# Side-chain edits in a minibinder against a TetR family regulator

The chemical problem at this site is to cover a largely nonpolar helical surface, where bulky aromatic side chains lie near small alanines and threonines, while accommodating the polar and charged groups of adjoining loops. The target is a TetR family transcriptional regulator from Thermomonosporaceae, possibly a single domain of it, and the binder is a helical protein of 94 residues. All structures and binding effects described here are computed, and none is measured.

Target sequence: MAATKPGGQTLRERKKERARQEIYDAALALLAERPYEQVSVDDICERAQVGRASFFRFYGTKAGLLTEFNRRLTDLARTAIDQHPSSTQSEEEDGRKDERPGAIEQLGILQRTLAAYWASAGPGPRALALAFITEGSITMLTDSPGAIHEDLFRLVADIIEHGQTTGELSTRLTPAFAAWLLVTTLAAATCTWLTGQTTTDLHHLTGAALETLLTGLSLAPSRPSS

Starting binder sequence: SVEALLDLLEKLQKAKSFGEPQKVIKDFLKNNPIESLLKLLKRFSDDYDDSADDLLELAEQLAEQGNEFQAFAALVAYIVVNFDDDHHHRRRHH

Here is the predicted structure of the unmutated complex.
């Protein structure tokens, strides 16, 4: 058994994480074969060779897979942002700010990271993504507590709030509403692409949507045109 | 109705979490079908730039799929981009 320390895991915790991952992988494998609504918890448990009690302990309900999916996407985006040095370096405003990317750049990294994930994803992750987007819409309309988009929403809201504090983004919209708008619009664009309803590639579709929204969120006016 | 949309945007600005807009939007859509909102906003599209037209097209495609809430979100994005803080059309000469 490994010694426990901050950020570390014990053997028991590692075994739990493996079991959680095996259930998730079984779900993805079934989703490669059938739509989300046609895959039951019992199907997942049978494939993962676990009891239903294990599934309910880790995920609660079938919708718990969608919550975990959102957490994983959020972690992917956060990691990409944390590993990306600022590509824009402004000497004006005196560069005493750290070299972390600004809010607009962070949102761009997020958009491109998620688009790249979808573009390379196999049928299982794509089927789960489509279920995530459509179930999220249902959840929004039913006032369900603990909306399954909450992790990504919170990351985006924090980015926007920071950009408003530094003056990069206007305060025209509250951080929460701006984040809701960005997350739902990017999800809508992704949904259109996943269902084959557009000939535009995903990077362009979500990039154009983000650029349009950032135009409405920016503080600084465009440079004077001739 | 454009006035109804602008009143809704003000209410949505008070949201503090992802789930808070849900009741307000649900109530709004009962009285403002997505098809009516699309029809209204398309009549204004002659004065918008091409990037804003992408949002209207996205909303139309989502509405045709039955994804009414997602279509509405795209329409809200369109309005936010094209109307200023005092609710006037933001299309401007540069």
């Amino acid at each position: 058994m490994a010694a426990t320390k901050p950020g570390g895991q014990t053997l028991r915790e590692r075994k739990k994480e493996r079991a959680r991952q095996e259930i998730y992988d079984a779900a993805l494998a079934l989703l490669a074969e059938r739509p989300y609504e046609q895959v039951s918890v019992d199907d997942i448990c049978e494939r993962a060779q676990v009891g239903r009690a294990s599934f309910f302990r880790f995920y609660g309900t079938k919708a718990g897979l969608l919550t975990e999916f959102n957490r994983r996407l959020t972690d992917l985006a956060r990691t990409a942002i944390d590993q990306h040095p600022s590509s824009t370096q402004s000497e004006e405003e005196d560069g005493r700010k750290d070299e972390r990317p600004g809010a607009i750049e962070q949102l761009g990294i997020l958009q491109r990271t998620l688009a790249a994930y979808w573009a390379s994803a196999g049928p299982g992750p794509r089927a789960l993504a489509l279920a995530f987007i459509t179930e999220g819409s249902i959840t929004m309309l039913t006032d369900s507590p603990g909306a399954i988009h909450e992790d990504l929403f919170r990351l985006v809201a924090d980015i926007i709030e920071h950009g408003q504090t530094t003056g990069e983004l206007s305060t025209r919209l509250t951080p929460a509403f701006a984040a809701w708008l960005l997350v739902t619009t990017l999800a809508a664009a992704t949904c259109t692409w996943l269902t084959g309803q557009t000939t535009t590639d995903l990077h362009h579709l979500t990039g154009a949507a983000l650029e349009t929204l950032l135009t409405g969120l920016s503080l600084a006016p465009s440079r004077p045109s001739s | 109705s454009v006035e109804a949309l602008l009143d809704l945007l003000e209410k949505l600005q008070k949201a503090k979490s992802f789930g808070e807009p849900q009741k307000v939007i649900k109530d709004f859509l009962k009285n403002n079908p997505i098809e009516s909102l699309l029809k209204l906003l398309k009549r204004f599209s002659d004065d918008y730039d091409d990037s804003a037209d992408d949002l209207l097209e996205l909303a139309e495609q989502l509405a045709e799929q039955g994804n009414e809430f997602q279509a509405f979100a795209a329409l809200v994005a369109y309005i936010v981009v094209n109307f200023d803080d005092d609710h006037h059309h933001r299309r401007r000469h540069h």

Each variant is made from, and compared with, the best design so far, called the template. Residues numbered up to 94 belong to the binder, and all higher numbers to the target.

## 1. P21G and F69Y

P21, in binder helix 2, rests on target W180, and F69, in helix 5, lies against M140, L141 and W180. For P21G with F69Y, predicted affinity is essentially flat, so the template stays. G21 only grazes W180 and Y69 turns to S137, while binder V76 gains contact with W180, which may offset the losses.

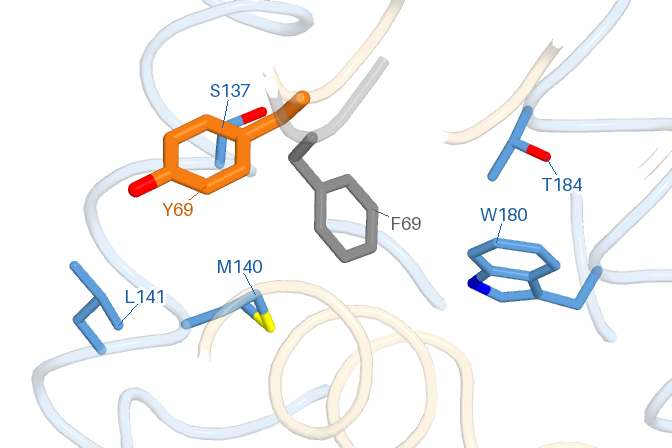
F69Y near target S137, M140, L141, W180 and T184, with the old side chain gray, the new one orange and target residues blue. Dashes in these pictures mark polar contacts in a single prediction; the text follows the consensus of the predictions, so the two can differ.

## 2. A15Q, A73G and F83P

Loop residue A15 grazes A176, A73 in helix 5 sits against W180, and the backbone of loop residue F83 hydrogen-bonds to R172. Relative to the template, these edits sharply lower predicted affinity and are dropped. No reliable pose emerges. Glycine could weaken helix 5 and proline could distort the loop, but neither effect is isolated.

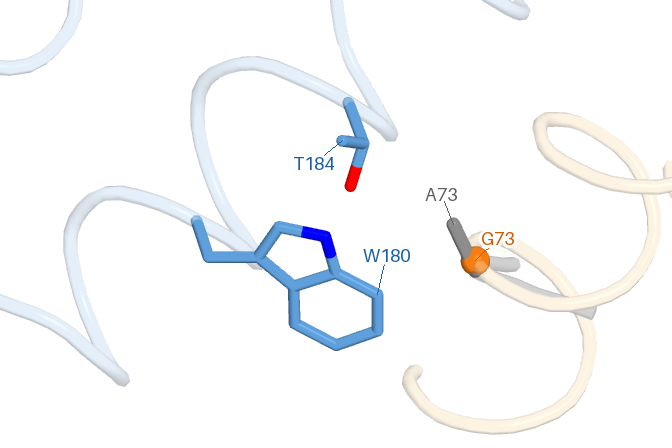
A73G beside target W180 and T184.

## 3. F18G and Q22M

F18 reaches from a loop into a patch formed by M140, H149, F153, W180, V183 and T184. Q22, in helix 2, touches M140 and hydrogen-bonds to its backbone. Modelled binding is judged far worse, and the pair is discarded. G18 makes no lasting contact, and binder Q13 loses its hydrogen bonds to T174. M22 lies against M140, L141 and W180, but apparently cannot make up for the missing ring and polar bonds.

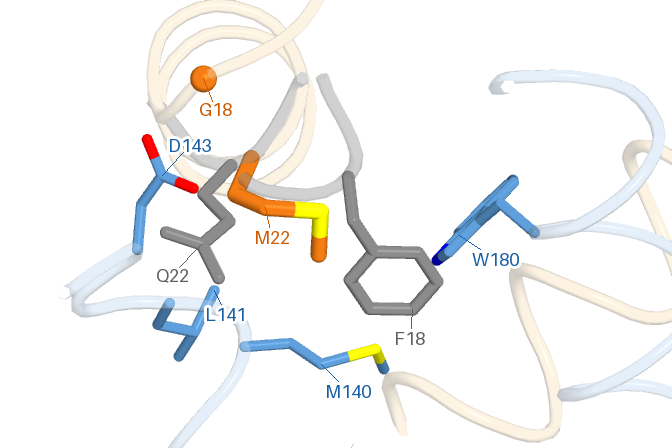
F18G and Q22M near target M140, L141, D143 and W180, with the old binder laid onto the new pose.

## 4. F18S, L58S and F69R

F18 and F69 both contact M140 and W180, while L58, in helix 4, covers A188, A189 and T192. For this variant, predicted affinity is far down, and the template stays. The complex cannot be modelled with confidence. Making these nonpolar residues polar or charged probably removes too much hydrophobic packing at once.

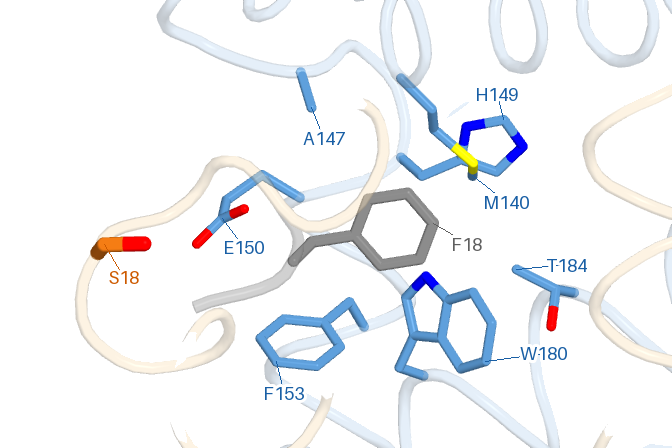
F18S near target M140, H149, F153, W180 and T184, with the variant laid onto the earlier design's pose.

## 5. A15E and L55S

A15 lies at the edge of A176, and L55, in helix 4, leans on T212. Against the template, the pair greatly reduces expected affinity and is dropped. No dependable pose is found. Serine may give up useful packing, although both variants that enlarge A15 have fared badly, so that position is also suspect.

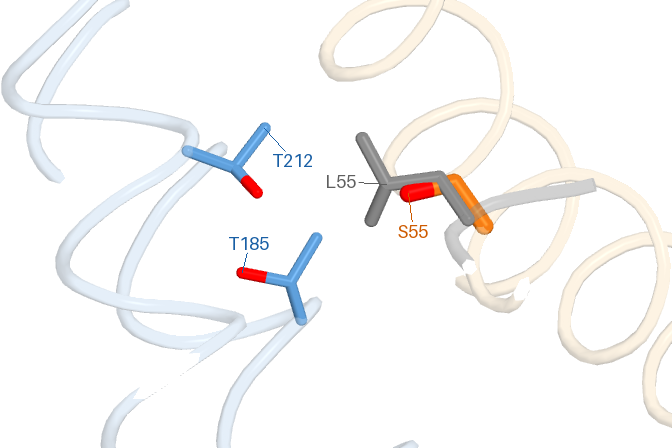
L55S beside target T185 and T212.

## 6. F18I

This single edit replaces the ring that spans the patch around F153 and W180. Computed binding is judged about equivalent, so F18 stays. I18 reaches only F153 and A176, while the backbone of binder A15 gains a hydrogen bond to T174 and binder Q70 meets I133. A branched nonpolar residue seems adequate here, perhaps because contacts elsewhere readjust.

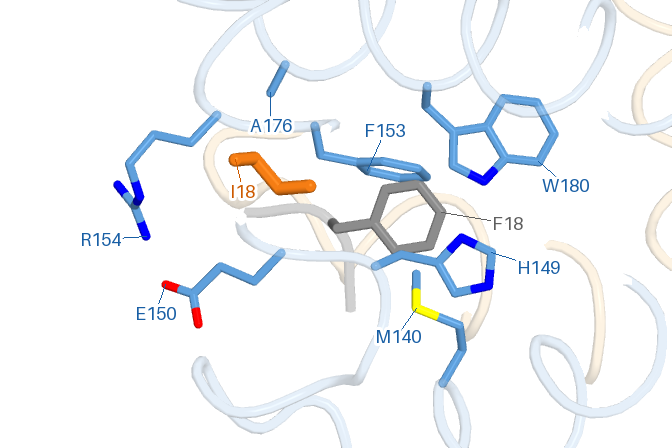
F18I near target M140, H149, F153, A176 and W180.

## 7. Q70F

Q70, in helix 5, hydrogen-bonds to S137 and touches A188. With Q70F, predicted affinity is up, and the variant becomes the template. The ring lies against I133, T184, A187 and A188, and binder L62 gains contact with C191. The small target side chains probably leave room for a flat hydrophobic group, whose burial outweighs the lost hydrogen bond.

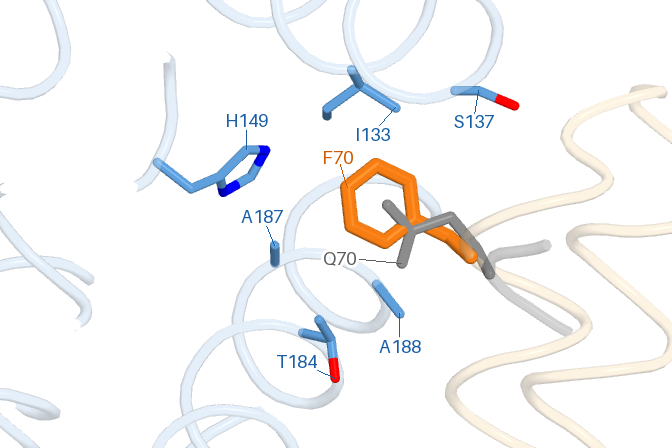
Q70F among target I133, S137, T184, A187 and A188.

## 8. S17N, G19S and I25L

Loop residue S17 brushes E150, F153 and R154. In helix 2, G19 has no stable contact and I25 rests on W180. These edits keep predicted affinity near the template's level and are not retained. N17 grazes A176, S19 stays clear of the target, and L25 still meets W180, suggesting that either aliphatic shape can cover the indole.

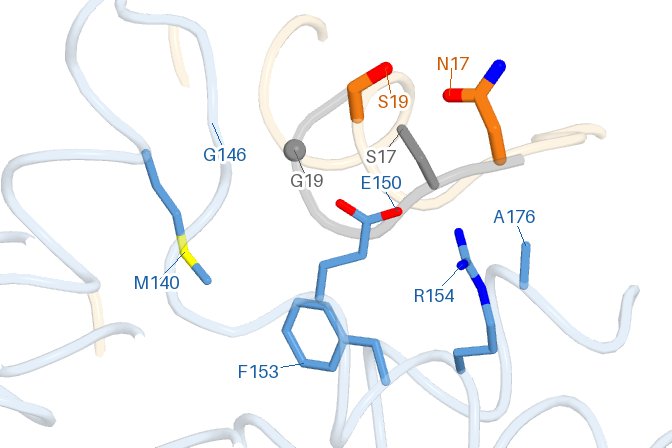
S17N and G19S near target E150, F153, R154 and A176.

## 9. F18L, K26F and V81L

F18 occupies its patch and now also hydrogen-bonds to E150 through its backbone. K26, in helix 2, lies against L141 and T142, and V81, in helix 5, against G216 and L217. Modelled binding is judged worse, so the template stands. L18 keeps only F153, F26 keeps L141, and L81 meets T212 and G216. Binder Q13 also loses contacts with L173 and T174. Thinner packing at position 18 may contribute, but the tolerance of isoleucine there argues against it as the whole explanation.

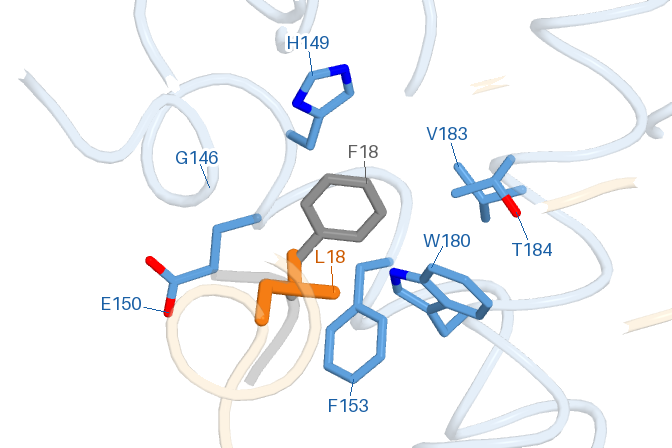
F18L near target H149, E150, F153, W180, V183 and T184.

## 10. L12D, A73L and D84P

L12, in helix 1, rests on F177, A73 sits against W180 and T184, and loop residue D84 grazes R172. Predicted affinity is sharply down, and the edits are discarded. No credible pose results. Aspartate would put a charge against an aromatic ring, and leucine may crowd a space suited to alanine, but these causes cannot be separated from the proline's effect.

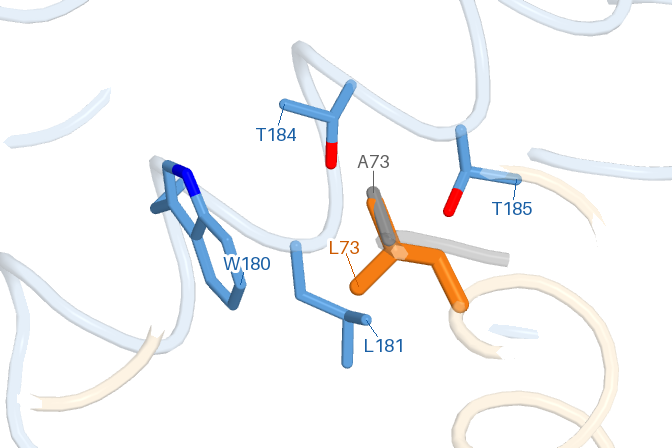
A73L beside target W180, L181, T184 and T185.

## 11. F18L, G19N and F70Q

F18 lies in the F153 and W180 patch, G19 has no settled partner, and F70 covers I133, T184, A187 and A188. Compared with the template, the combination lowers expected affinity and is dropped. L18 meets F153, R154 and A176, N19 stays clear, and Q70 retains only A188. Undoing Q70F plausibly explains at least part of the decline.

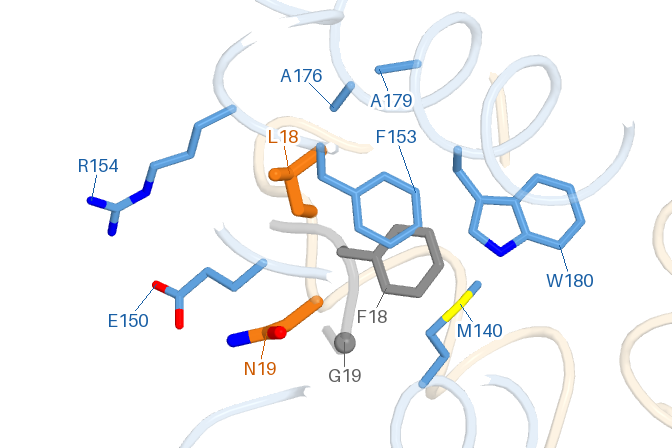
F18L and G19N near target F153, R154, A176 and W180.

## 12. L9I and Q61L

L9, in helix 1, has no stable target contact in this template, and Q61, in helix 4, brushes T192 and Q197. Computed binding is judged better, and both edits enter the template. I9 reaches F177, and binder D85 regains a salt bridge with R172, while L61 still only skims its neighbours. Added cover on F177 is a plausible benefit, though neither edit is tested alone.

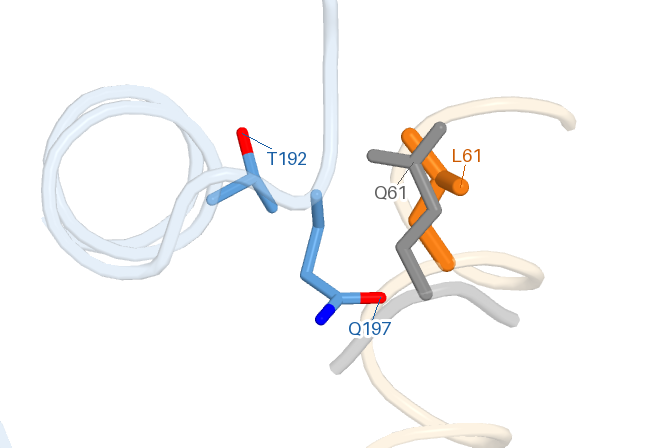
Q61L beside target T192 and Q197.

## 13. L58F and L61Q

In helix 4, L58 covers A188, A189 and T192, and L61 skims T192 and Q197. Predicted affinity is roughly flat, leaving the template unchanged. F58 keeps the alanines but loses T192, and Q61 makes no lasting contact. The ring seems to add little, and the tolerated return to glutamine hints that L61 is not essential.

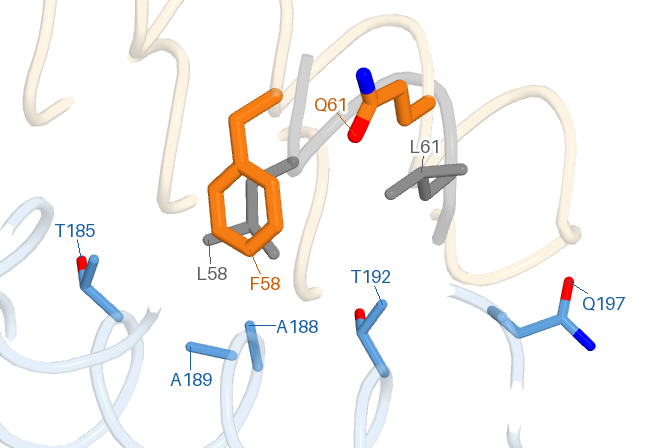
L58F and L61Q near target A188, A189, T192 and Q197.

## 14. L12Q, Q22N and S51A

L12 rests on F177, Q22 touches M140, and loop residue S51 has no regular partner. Relative to the template, these edits lower predicted affinity and are set aside. Q12 still meets F177, N22 keeps M140 and hydrogen-bonds to W180, and A51 stays clear. Binder I9 loses F177, however, so poorer nonpolar cover of that ring may outweigh the new bond.

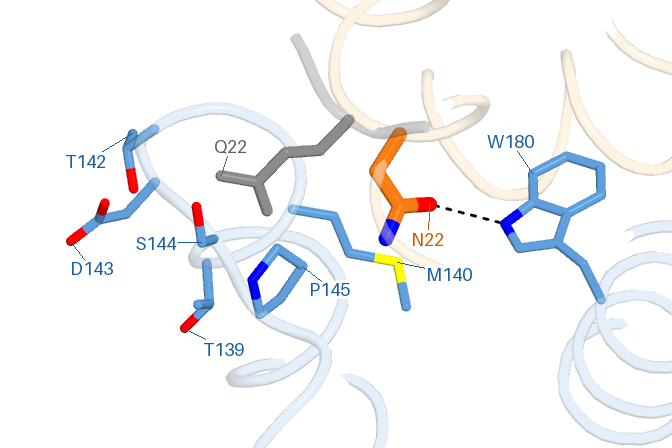
Q22N near target T139, M140, T142 and W180.

## 15. Q22N and F70Q

Q22 lies against M140, and F70 spans I133, T184, A187 and A188. Modelled binding is judged worse, and the template is kept. N22 retains M140 and hydrogen-bonds to the T139 backbone, while Q70 bonds to the I133 backbone. These polar links apparently do not replace the buried ring, consistent with the effect of Q70F alone, although Q22N may share the cost.

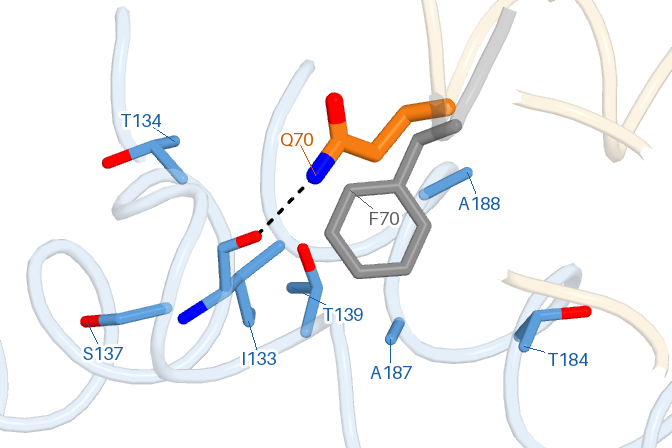
F70Q among target I133, S137, T184, A187 and A188.

## 16. Q13N, L62N and V76A

Q13, in helix 1, hydrogen-bonds with R172 and T174 and lies against L173 and F177. L62, in helix 4, contacts A188, C191 and T192, and V76, in helix 5, contacts F177 and L181. Predicted affinity is up, and this variant becomes the template.

The pose shifts. N13 preserves the bonds to the target backbone, N62 hydrogen-bonds to T192 and the A188 backbone, and A76 only grazes L181. Binder F70 gains C191 and F72 gains W180, while F18 leaves H149, W180 and V183 and meets L141. Shorter side chains and new polar bonds may let the helices seat differently, but no single edit can be credited.

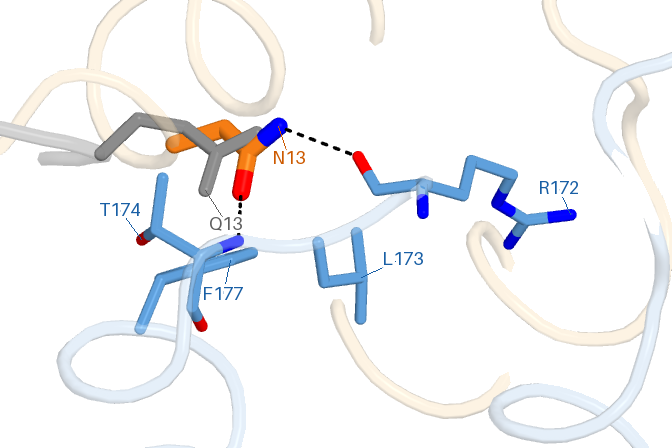
Q13N beside target R172, L173, T174 and F177.

## 17. P21A, P33K and V81A

P21 and loop residue P33 have no persistent target contact in this template, and V81 rests on T212. The edits hold expected affinity near baseline and are not carried forward. A21 and K33 stay clear, A81 meets T212 and T215, and binder D54 gains a hydrogen bond to H204. Modest gains and losses elsewhere appear to balance.

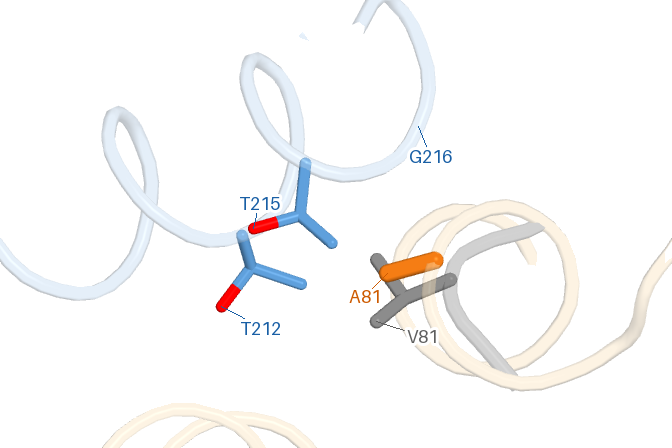
V81A beside target T212, T215 and G216.

## What the target favors

The best design overall is variant 16, which carries L9I, Q13N, Q61L, L62N, Q70F and V76A. Its interface is modelled with confidence, and its predicted binding is far better than that of the start.

Final binder sequence: SVEALLDLIEKLNKAKSFGEPQKVIKDFLKNNPIESLLKLLKRFSDDYDDSADDLLELAELNAEQGNEFFAFAALAAYIVVNFDDDHHHRRRHH

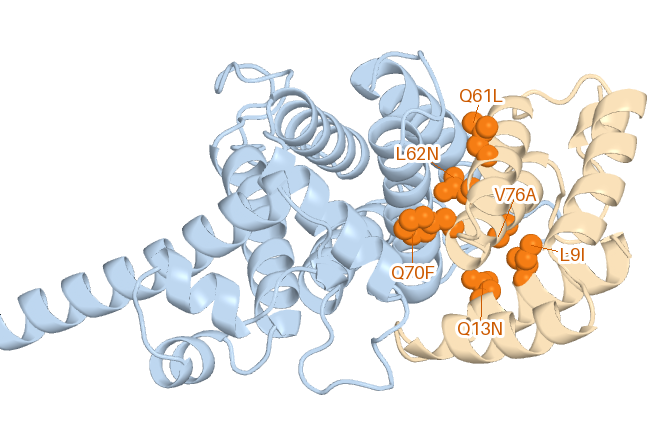
The whole final complex, with the target pale blue, the binder pale orange and side chains that differ from the start as orange spheres.

The predictions favor a nonpolar core with polar anchors around it. The clearest preference is for phenylalanine over glutamine at binder position 70, facing target I133, T184, A187, A188 and C191. Aliphatic residues at 9 and 12 cover F177, while I25, F72 and a small A73 cover W180. L55 meets T212, and position 58 accepts leucine or phenylalanine over A188 and A189. Position 18 appears to need a sizeable nonpolar group, though its partners vary with the pose.

Among the anchors, a side-chain amide at 13 bonds to the backbone of R172 and T174, N62 bonds to A188 and T192, and acidic D85 and D86 pair with R172 and R223.

The predictions discourage glycine or serine at 18, polar replacements at 12, 55 and 58, resizing A73, enlarging A15, replacing Q22, and proline at 83 or 84. Each of these cautions rests on variants with several edits, so the individual costs remain uncertain.